# A minibinder for the UPF0201 protein ENL91_03020

The target was the UPF0201 protein ENL91_03020 from Candidatus Verstraetearchaeota.

Target sequence: MARVVVEAEVRSTEDEEKVARAVSNLTGTKPYRIVQRGQQRILVQEGDESMLVTLRQLLRRERILDAARKLMLRGVRGNQFTFYINKQVAYAGHVSFCMPEGESPLGPIKFTVETEDPKSFIDWLATRTVDGRPIDEVCQSGYPHSARSERPSRK

Starting binder: GEDDLFFFKDRKDYDEAKRQFKKVKRRVKKELKESNSEEDKRYYRLKLKFIKIIEKALRRYGKKYFNQ

All structures and effects on binding here were computed rather than measured, and may be mistaken.

## The near end of binder helix 2

The first mutant, Y43L, ranked far lower than the starting binder. In binder helix 2, Y43 had rested against target I64 and A67, whereas leucine reached only A67. The smaller side chain probably could not cover this hydrophobic patch. The binder's N-terminal loop also shifted its contacts, so the starting sequence remained the parent.

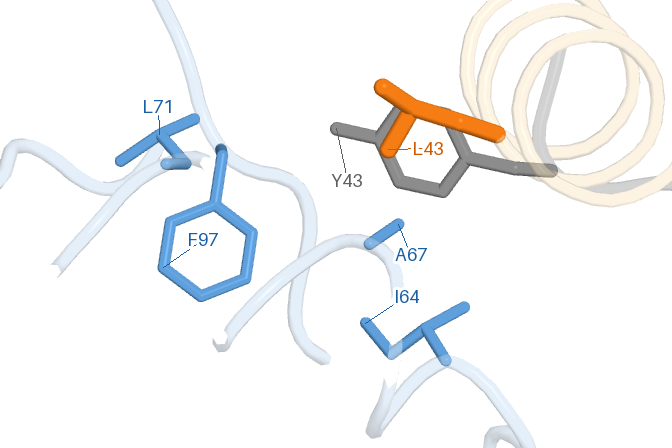
Y43L beside target I64, A67, L71 and F97, with the old side chain gray, the new one orange and target residues blue. Dashes in these pictures mark polar contacts in a single prediction; the text goes by what most predictions agree on, which may be fewer bonds.

V24L with E39D was predicted to be deleterious. Leucine at position 24, in helix 1, still touched target E103, and aspartate at 39 kept a negative charge near target D66. With both contacts essentially unchanged, the drop had no clear explanation.

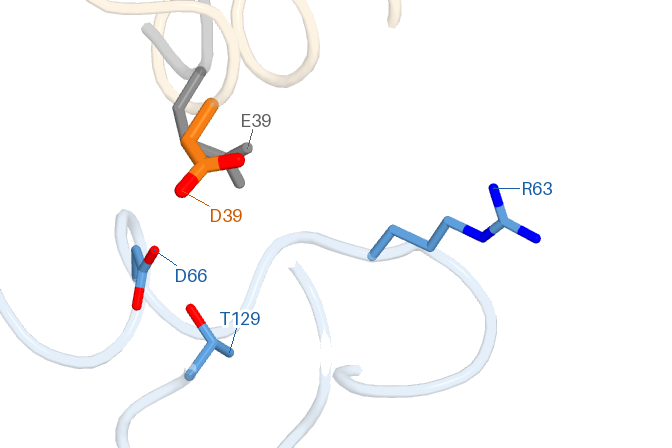
E39D with target R63, D66 and T129.

R42L was expected to reduce affinity sharply. Binder R42 had lain along target R63, despite their shared positive charge, and hydrogen-bonded to the backbone of target E62 and R63. Leucine cannot donate such bonds and found no stable partner. The salt bridge from binder D13 to target R11 also disappeared, so the cost may not have been purely local.

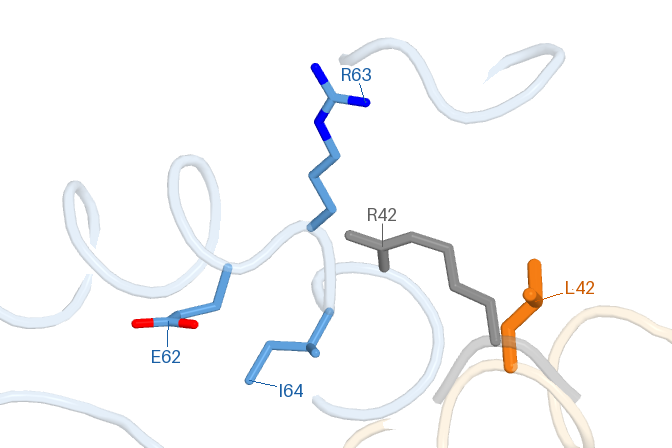
R42L with target E62, R63 and I64.

## The N-terminal loop and helix 2

Combining F6K, R42Y and F50M gave a mutant that ranked worse. F6, in the binder's loop, had nestled among target K18, V19, A22, K87, Q88 and Y91, but lysine touched only K18. Tyrosine at 42 kept the bond to the target E62 backbone, and methionine at 50 still met target V89 and H94. Lost loop packing was a possible cause, though no mutation was isolated.

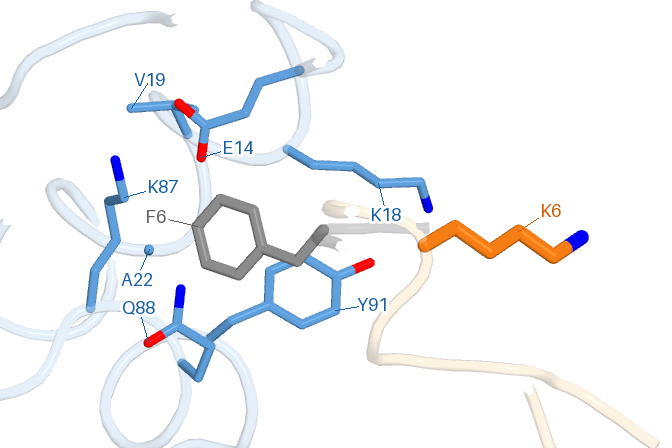
F6K with target K18, V19, A22, K87, Q88 and Y91.

R42K alone also ranked lower. Lysine preserved the charge but only grazed target R63 and made neither backbone hydrogen bond. Positive charge by itself therefore seemed a poor substitute for arginine's flat, hydrogen-bonding guanidinium group.

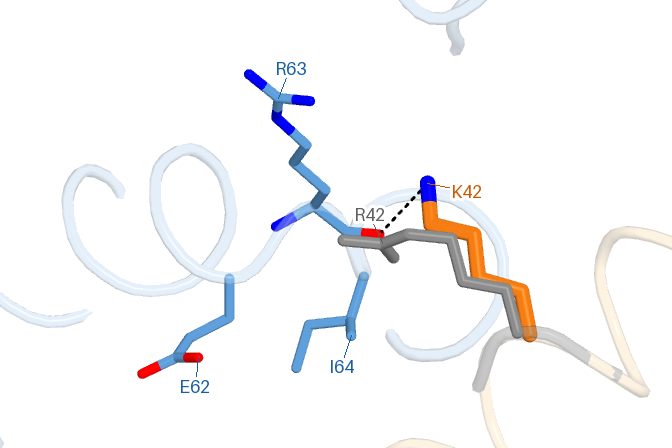
R42K with target E62, R63 and I64.

The mutant carrying F6I, E39M and R42S was predicted to be neutral. Isoleucine at 6 gave up nearly all the phenylalanine's contacts, and serine at 42 had no lasting ones. Methionine at 39 replaced a like-charge pairing with packing against target D66, while binder D10 and Q20 picked up target T13 and P105. These gains may have offset the losses, and neither F6 nor R42 appeared indispensable.

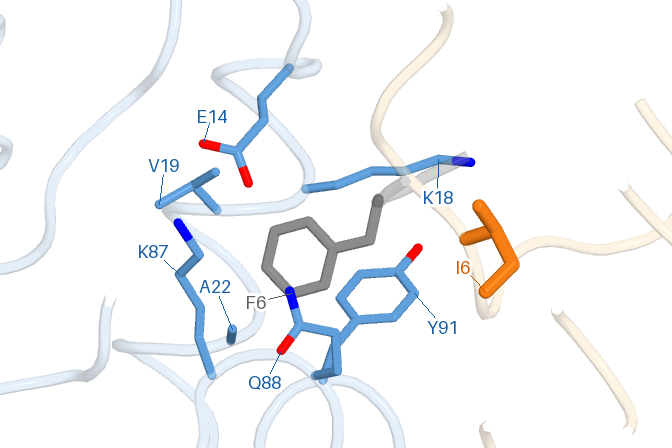
F6I with target K18, V19, A22, K87, Q88 and Y91.

G1V, L5M and F6W together left the ranking about where it was. Valine at the N-terminus made no persistent contact. Tryptophan at 6 lay against target Q88 and P105, while methionine at 5 reached target Q88 and Y91. The loop seemed able to trade contacts between neighbouring residues at little cost.

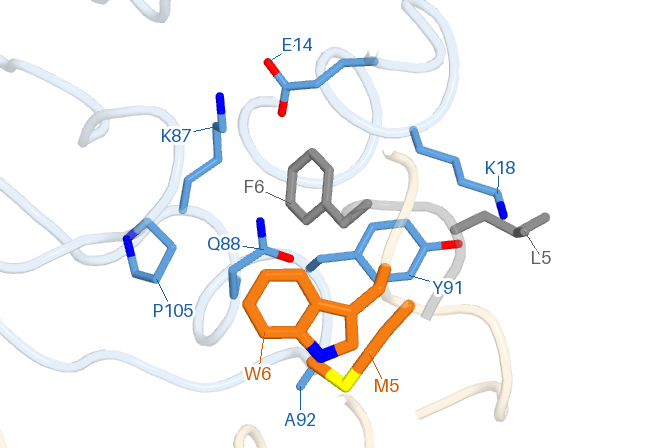
F6W and L5M with target K18, K87, Q88, Y91 and P105.

F8L, R27A and Y43N, taken together, ranked far worse. Leucine at 8 still met target L106, but alanine at 27 lost the salt bridge to target E103, and asparagine at 43 left target I64 and only brushed A67. The result agreed with Y43L in suggesting a need for a large ring at 43, although the missing salt bridge could also have contributed.

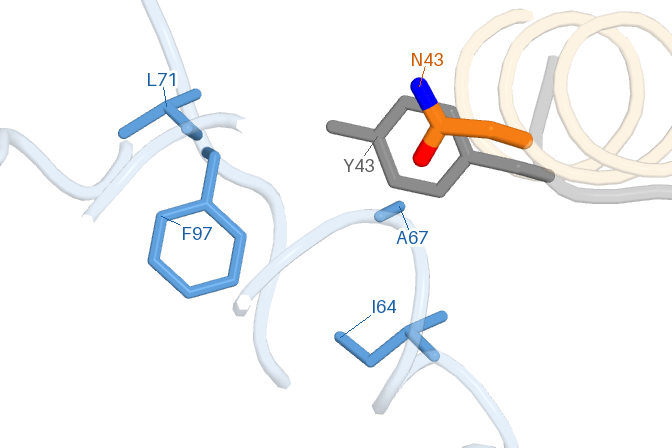
Y43N with target I64, A67, L71 and F97.

F7A was expected to enhance affinity greatly. The phenylalanine had made only glancing contact with the target, whereas alanine sat against target T13 and E14 and formed a backbone hydrogen bond with T13. Binder L5 gained a backbone bond with target Q88, and binder D3 a salt bridge to target R21, although F6 left target K87 and Y91. Removing the ring probably let the loop's main chain settle closer. This mutant became the parent sequence.

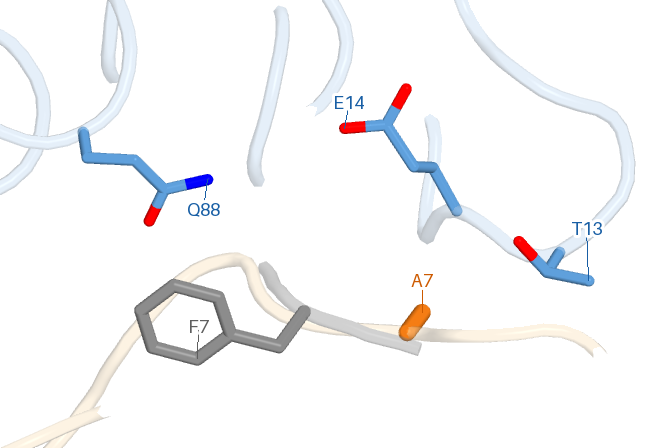
F7A with target T13, E14 and Q88.

Adding F6Q, Q20S and D40K was predicted to be strongly deleterious. Glutamine at 6 exchanged packing on target Q88 and P105 for contacts with E14 and K18, and serine at 20 moved its hydrogen bond from the target G102 backbone to that of E103. D40K removed a salt bridge by reversing the charge that had paired with target K70. That was a plausible culprit, but binder D3 also lost its contacts with target R21 and Y91.

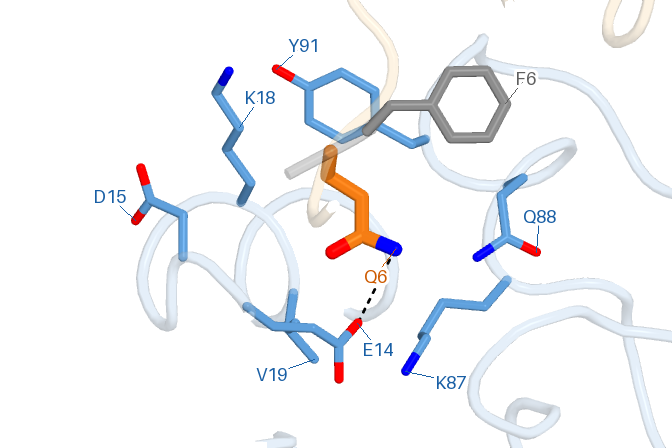
F6Q with target E14, K18, K87, Q88 and Y91, the old binder laid onto the new pose.

## The faces of the two binder helices

E39N with F50Y ranked level with the parent sequence. Asparagine at 39 turned the like-charge pairing with target D66 into a hydrogen bond. Tyrosine at 50 kept the packing on target V89 and H94 and added hydrogen bonds to E62 and H94. Such bonds may have done little more than replace those the polar groups would make with water.

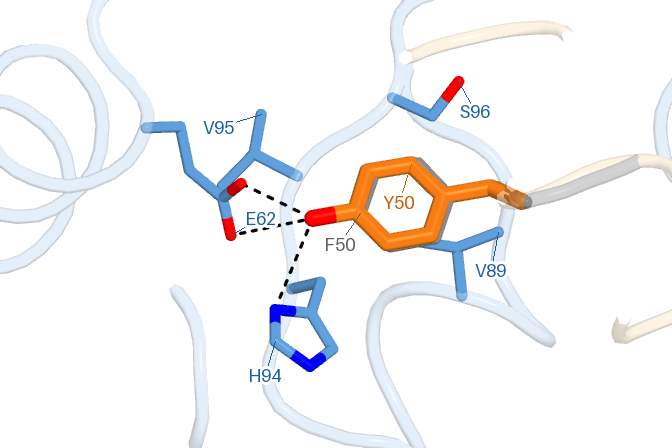
F50Y with target E62, V89, H94 and S96.

A large loss of affinity was predicted for V24K with E39S. Valine at 24 had fitted against target E103, but lysine hardly reached E103 or N86 and formed no salt bridge. Serine at 39 touched target D66, and several binder contacts elsewhere loosened. Since V24L had also been part of a lower-ranking pair, position 24 may prefer a compact side chain, though both pairs altered 39 as well.

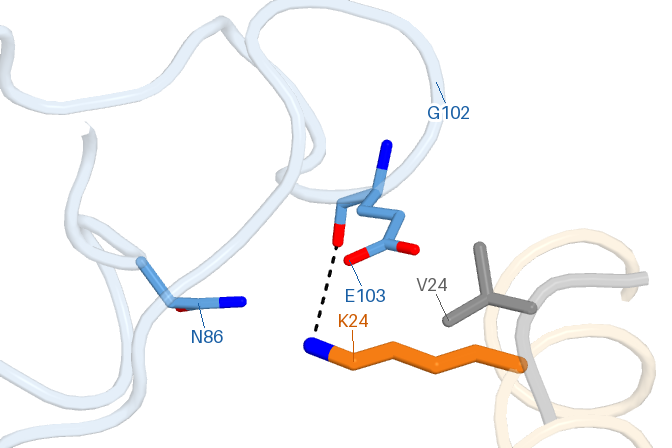
V24K with target N86, G102 and E103.

The K9M and F50L mutant ranked worse. Methionine at 9 gained target L106, and leucine at 50 retained target V89 and H94, but binder D3 lost its hold on target R21 and Y91. As with F50M, a non-aromatic residue at 50 accompanied a drop, hinting that a ring suited the site without proving it.

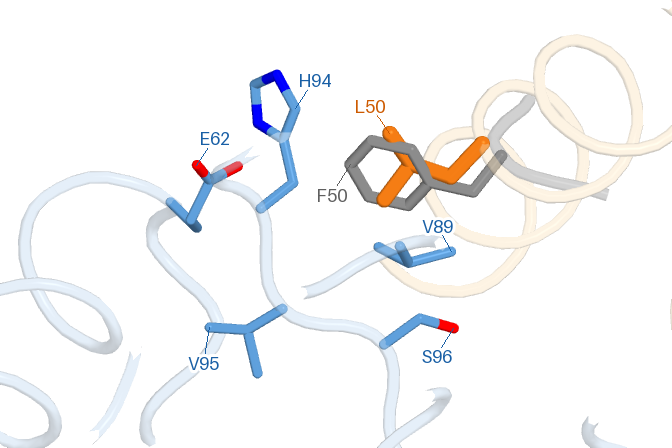
F50L with target E62, V89, H94 and S96.

D13E with I53M was predicted to be beneficial. Neither original residue had a stable target contact in the parent sequence. The longer glutamate at 13 formed a salt bridge with target R11, and methionine at 53 extended helix 2's nonpolar packing onto target V89. Extra reach probably helped at one or both sites, even though binder L5 lost its backbone bond with target Q88. Both mutations joined the parent sequence.

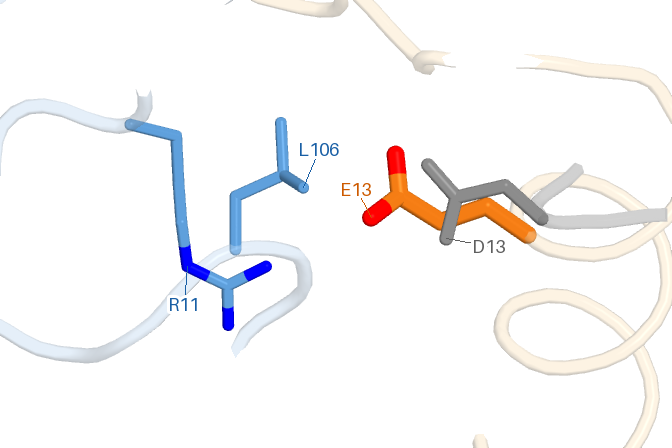
D13E with target R11 and L106.

## Contacts around target Q88, P105 and E62

L5A with Q20M made no appreciable difference to the ranking. Alanine at 5 kept target Q88 and Y91 but gave up K18, V19 and K87. Methionine at 20 spread from target G102 onto E103 and P105. A loss in the loop and a gain on helix 1 may have cancelled, or both may have been minor.

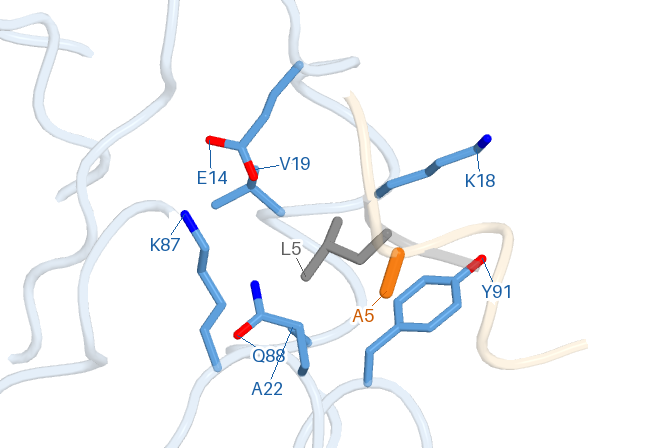
L5A with target K18, V19, K87, Q88 and Y91.

On its own, F50Y was predicted to be neutral. The ring stayed on target V89 and H94 and also touched S96, while the hydroxyl again bonded to E62 and H94. The site evidently accepted either ring, with no net reward for the extra polar group.

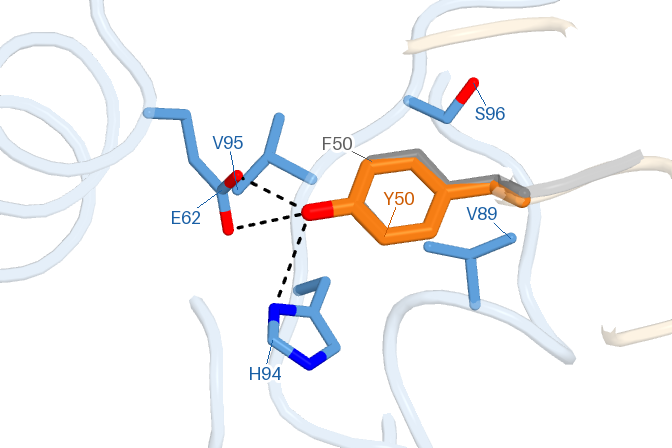
F50Y with target E62, V89, H94 and S96.

E2D with L46Q was expected to leave affinity unchanged. Neither acidic residue at binder position 2 engaged the target. Leucine at 46 had only skimmed target E62 and I64, and glutamine hydrogen-bonded to both the side chain and backbone of E62. As with F50Y, new bonds to this glutamate did not lift the ranking.

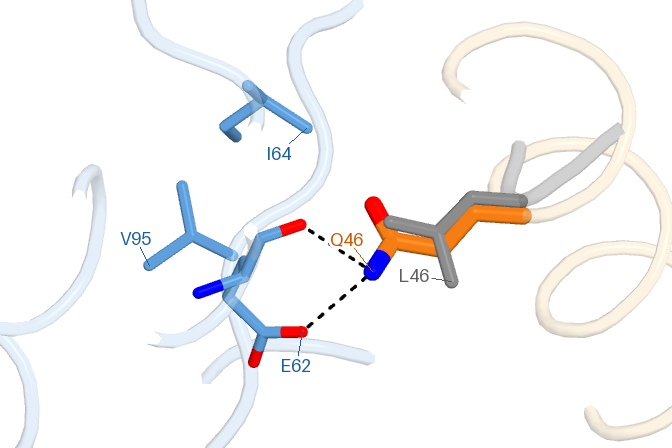
L46Q with target E62, I64 and V95.

The combination of Q20M, R42H and I54L ranked higher. Methionine at 20 lay along target G102, E103, S104 and P105, where glutamine had touched only G102. Histidine at 42 kept the bond to the target E62 backbone and the packing on R63, without arginine's like charge. Leucine at 54 met target Q88 and V89, as isoleucine had. Broader packing and reduced repulsion were both plausible reasons, but their shares could not be separated. All three mutations were carried into the parent sequence.

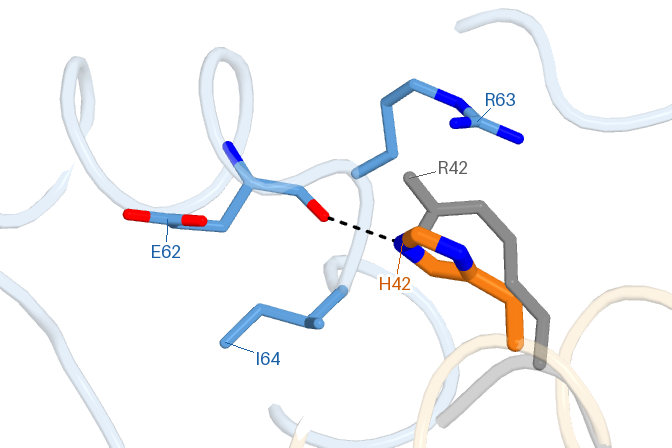
R42H with target E62, R63 and I64.

L5A, D15L and F50Y together ranked much the same as that parent. Alanine at 5 touched target Q88 and Y91 just as leucine now did, and binder position 15 stayed clear of the target. Tyrosine at 50 again added hydrogen bonds to target E62 and H94 without a predicted benefit, and none of these mutations was kept.

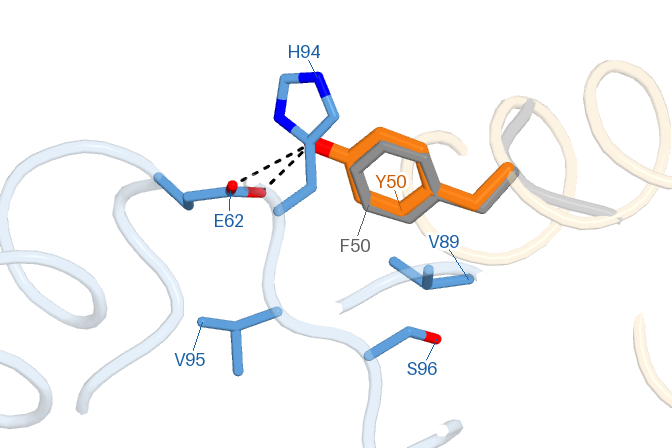
F50Y with target E62, V89, H94 and S96.

## What the target wants from a binder

The best design carried F7A, D13E, Q20M, R42H, I53M and I54L. It ranked far better than the starting binder, and its interface was predicted with confidence.

Best sequence: GEDDLFAFKDRKEYDEAKRMFKKVKRRVKKELKESNSEEDKHYYRLKLKFIKMLEKALRRYGKKYFNQ

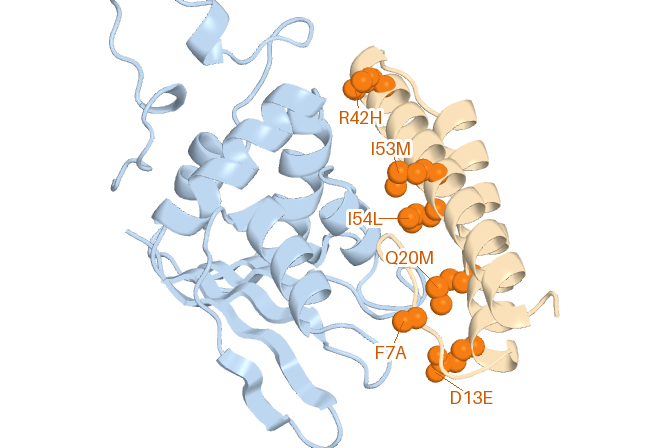
The whole final complex, with the target pale blue, the binder pale orange and side chains that differ from the start as orange spheres.

In the binder's loop, the predictions most clearly favored a small residue at 7, which appeared to let the backbone approach target T13 and E14. Positions 5 and 6, near target Q88 and Y91, tolerated several nonpolar side chains, while both mutants with a polar residue at 6 ranked lower.

Along helix 1, the favored design covered the target's G102–L106 loop with nonpolar A17, M20, F21 and V24, helped by binder F8. Binder R27 and K47 paired with target E103, and binder D40 with target K70. Mutants that removed the charge at 27, reversed it at 40 or lengthened the side chain at 24 fared worse, always alongside other mutations. E13 arrived with an improvement, but its salt bridge to target R11 was absent from the final model.

On helix 2, the predictions favored tyrosine at 43 over target I64 and A67, an aromatic ring at 50 against target V89 and H94, and nonpolar residues at 53 and 54 around target V89. Histidine at 42 offered a hydrogen bond to the target E62 backbone without a full positive charge beside R63. They argued against shrinking Y43, placing leucine or lysine at 42, or restoring phenylalanine at 7, and showed no gain from extra hydrogen bonds to target E62 from positions 46 or 50.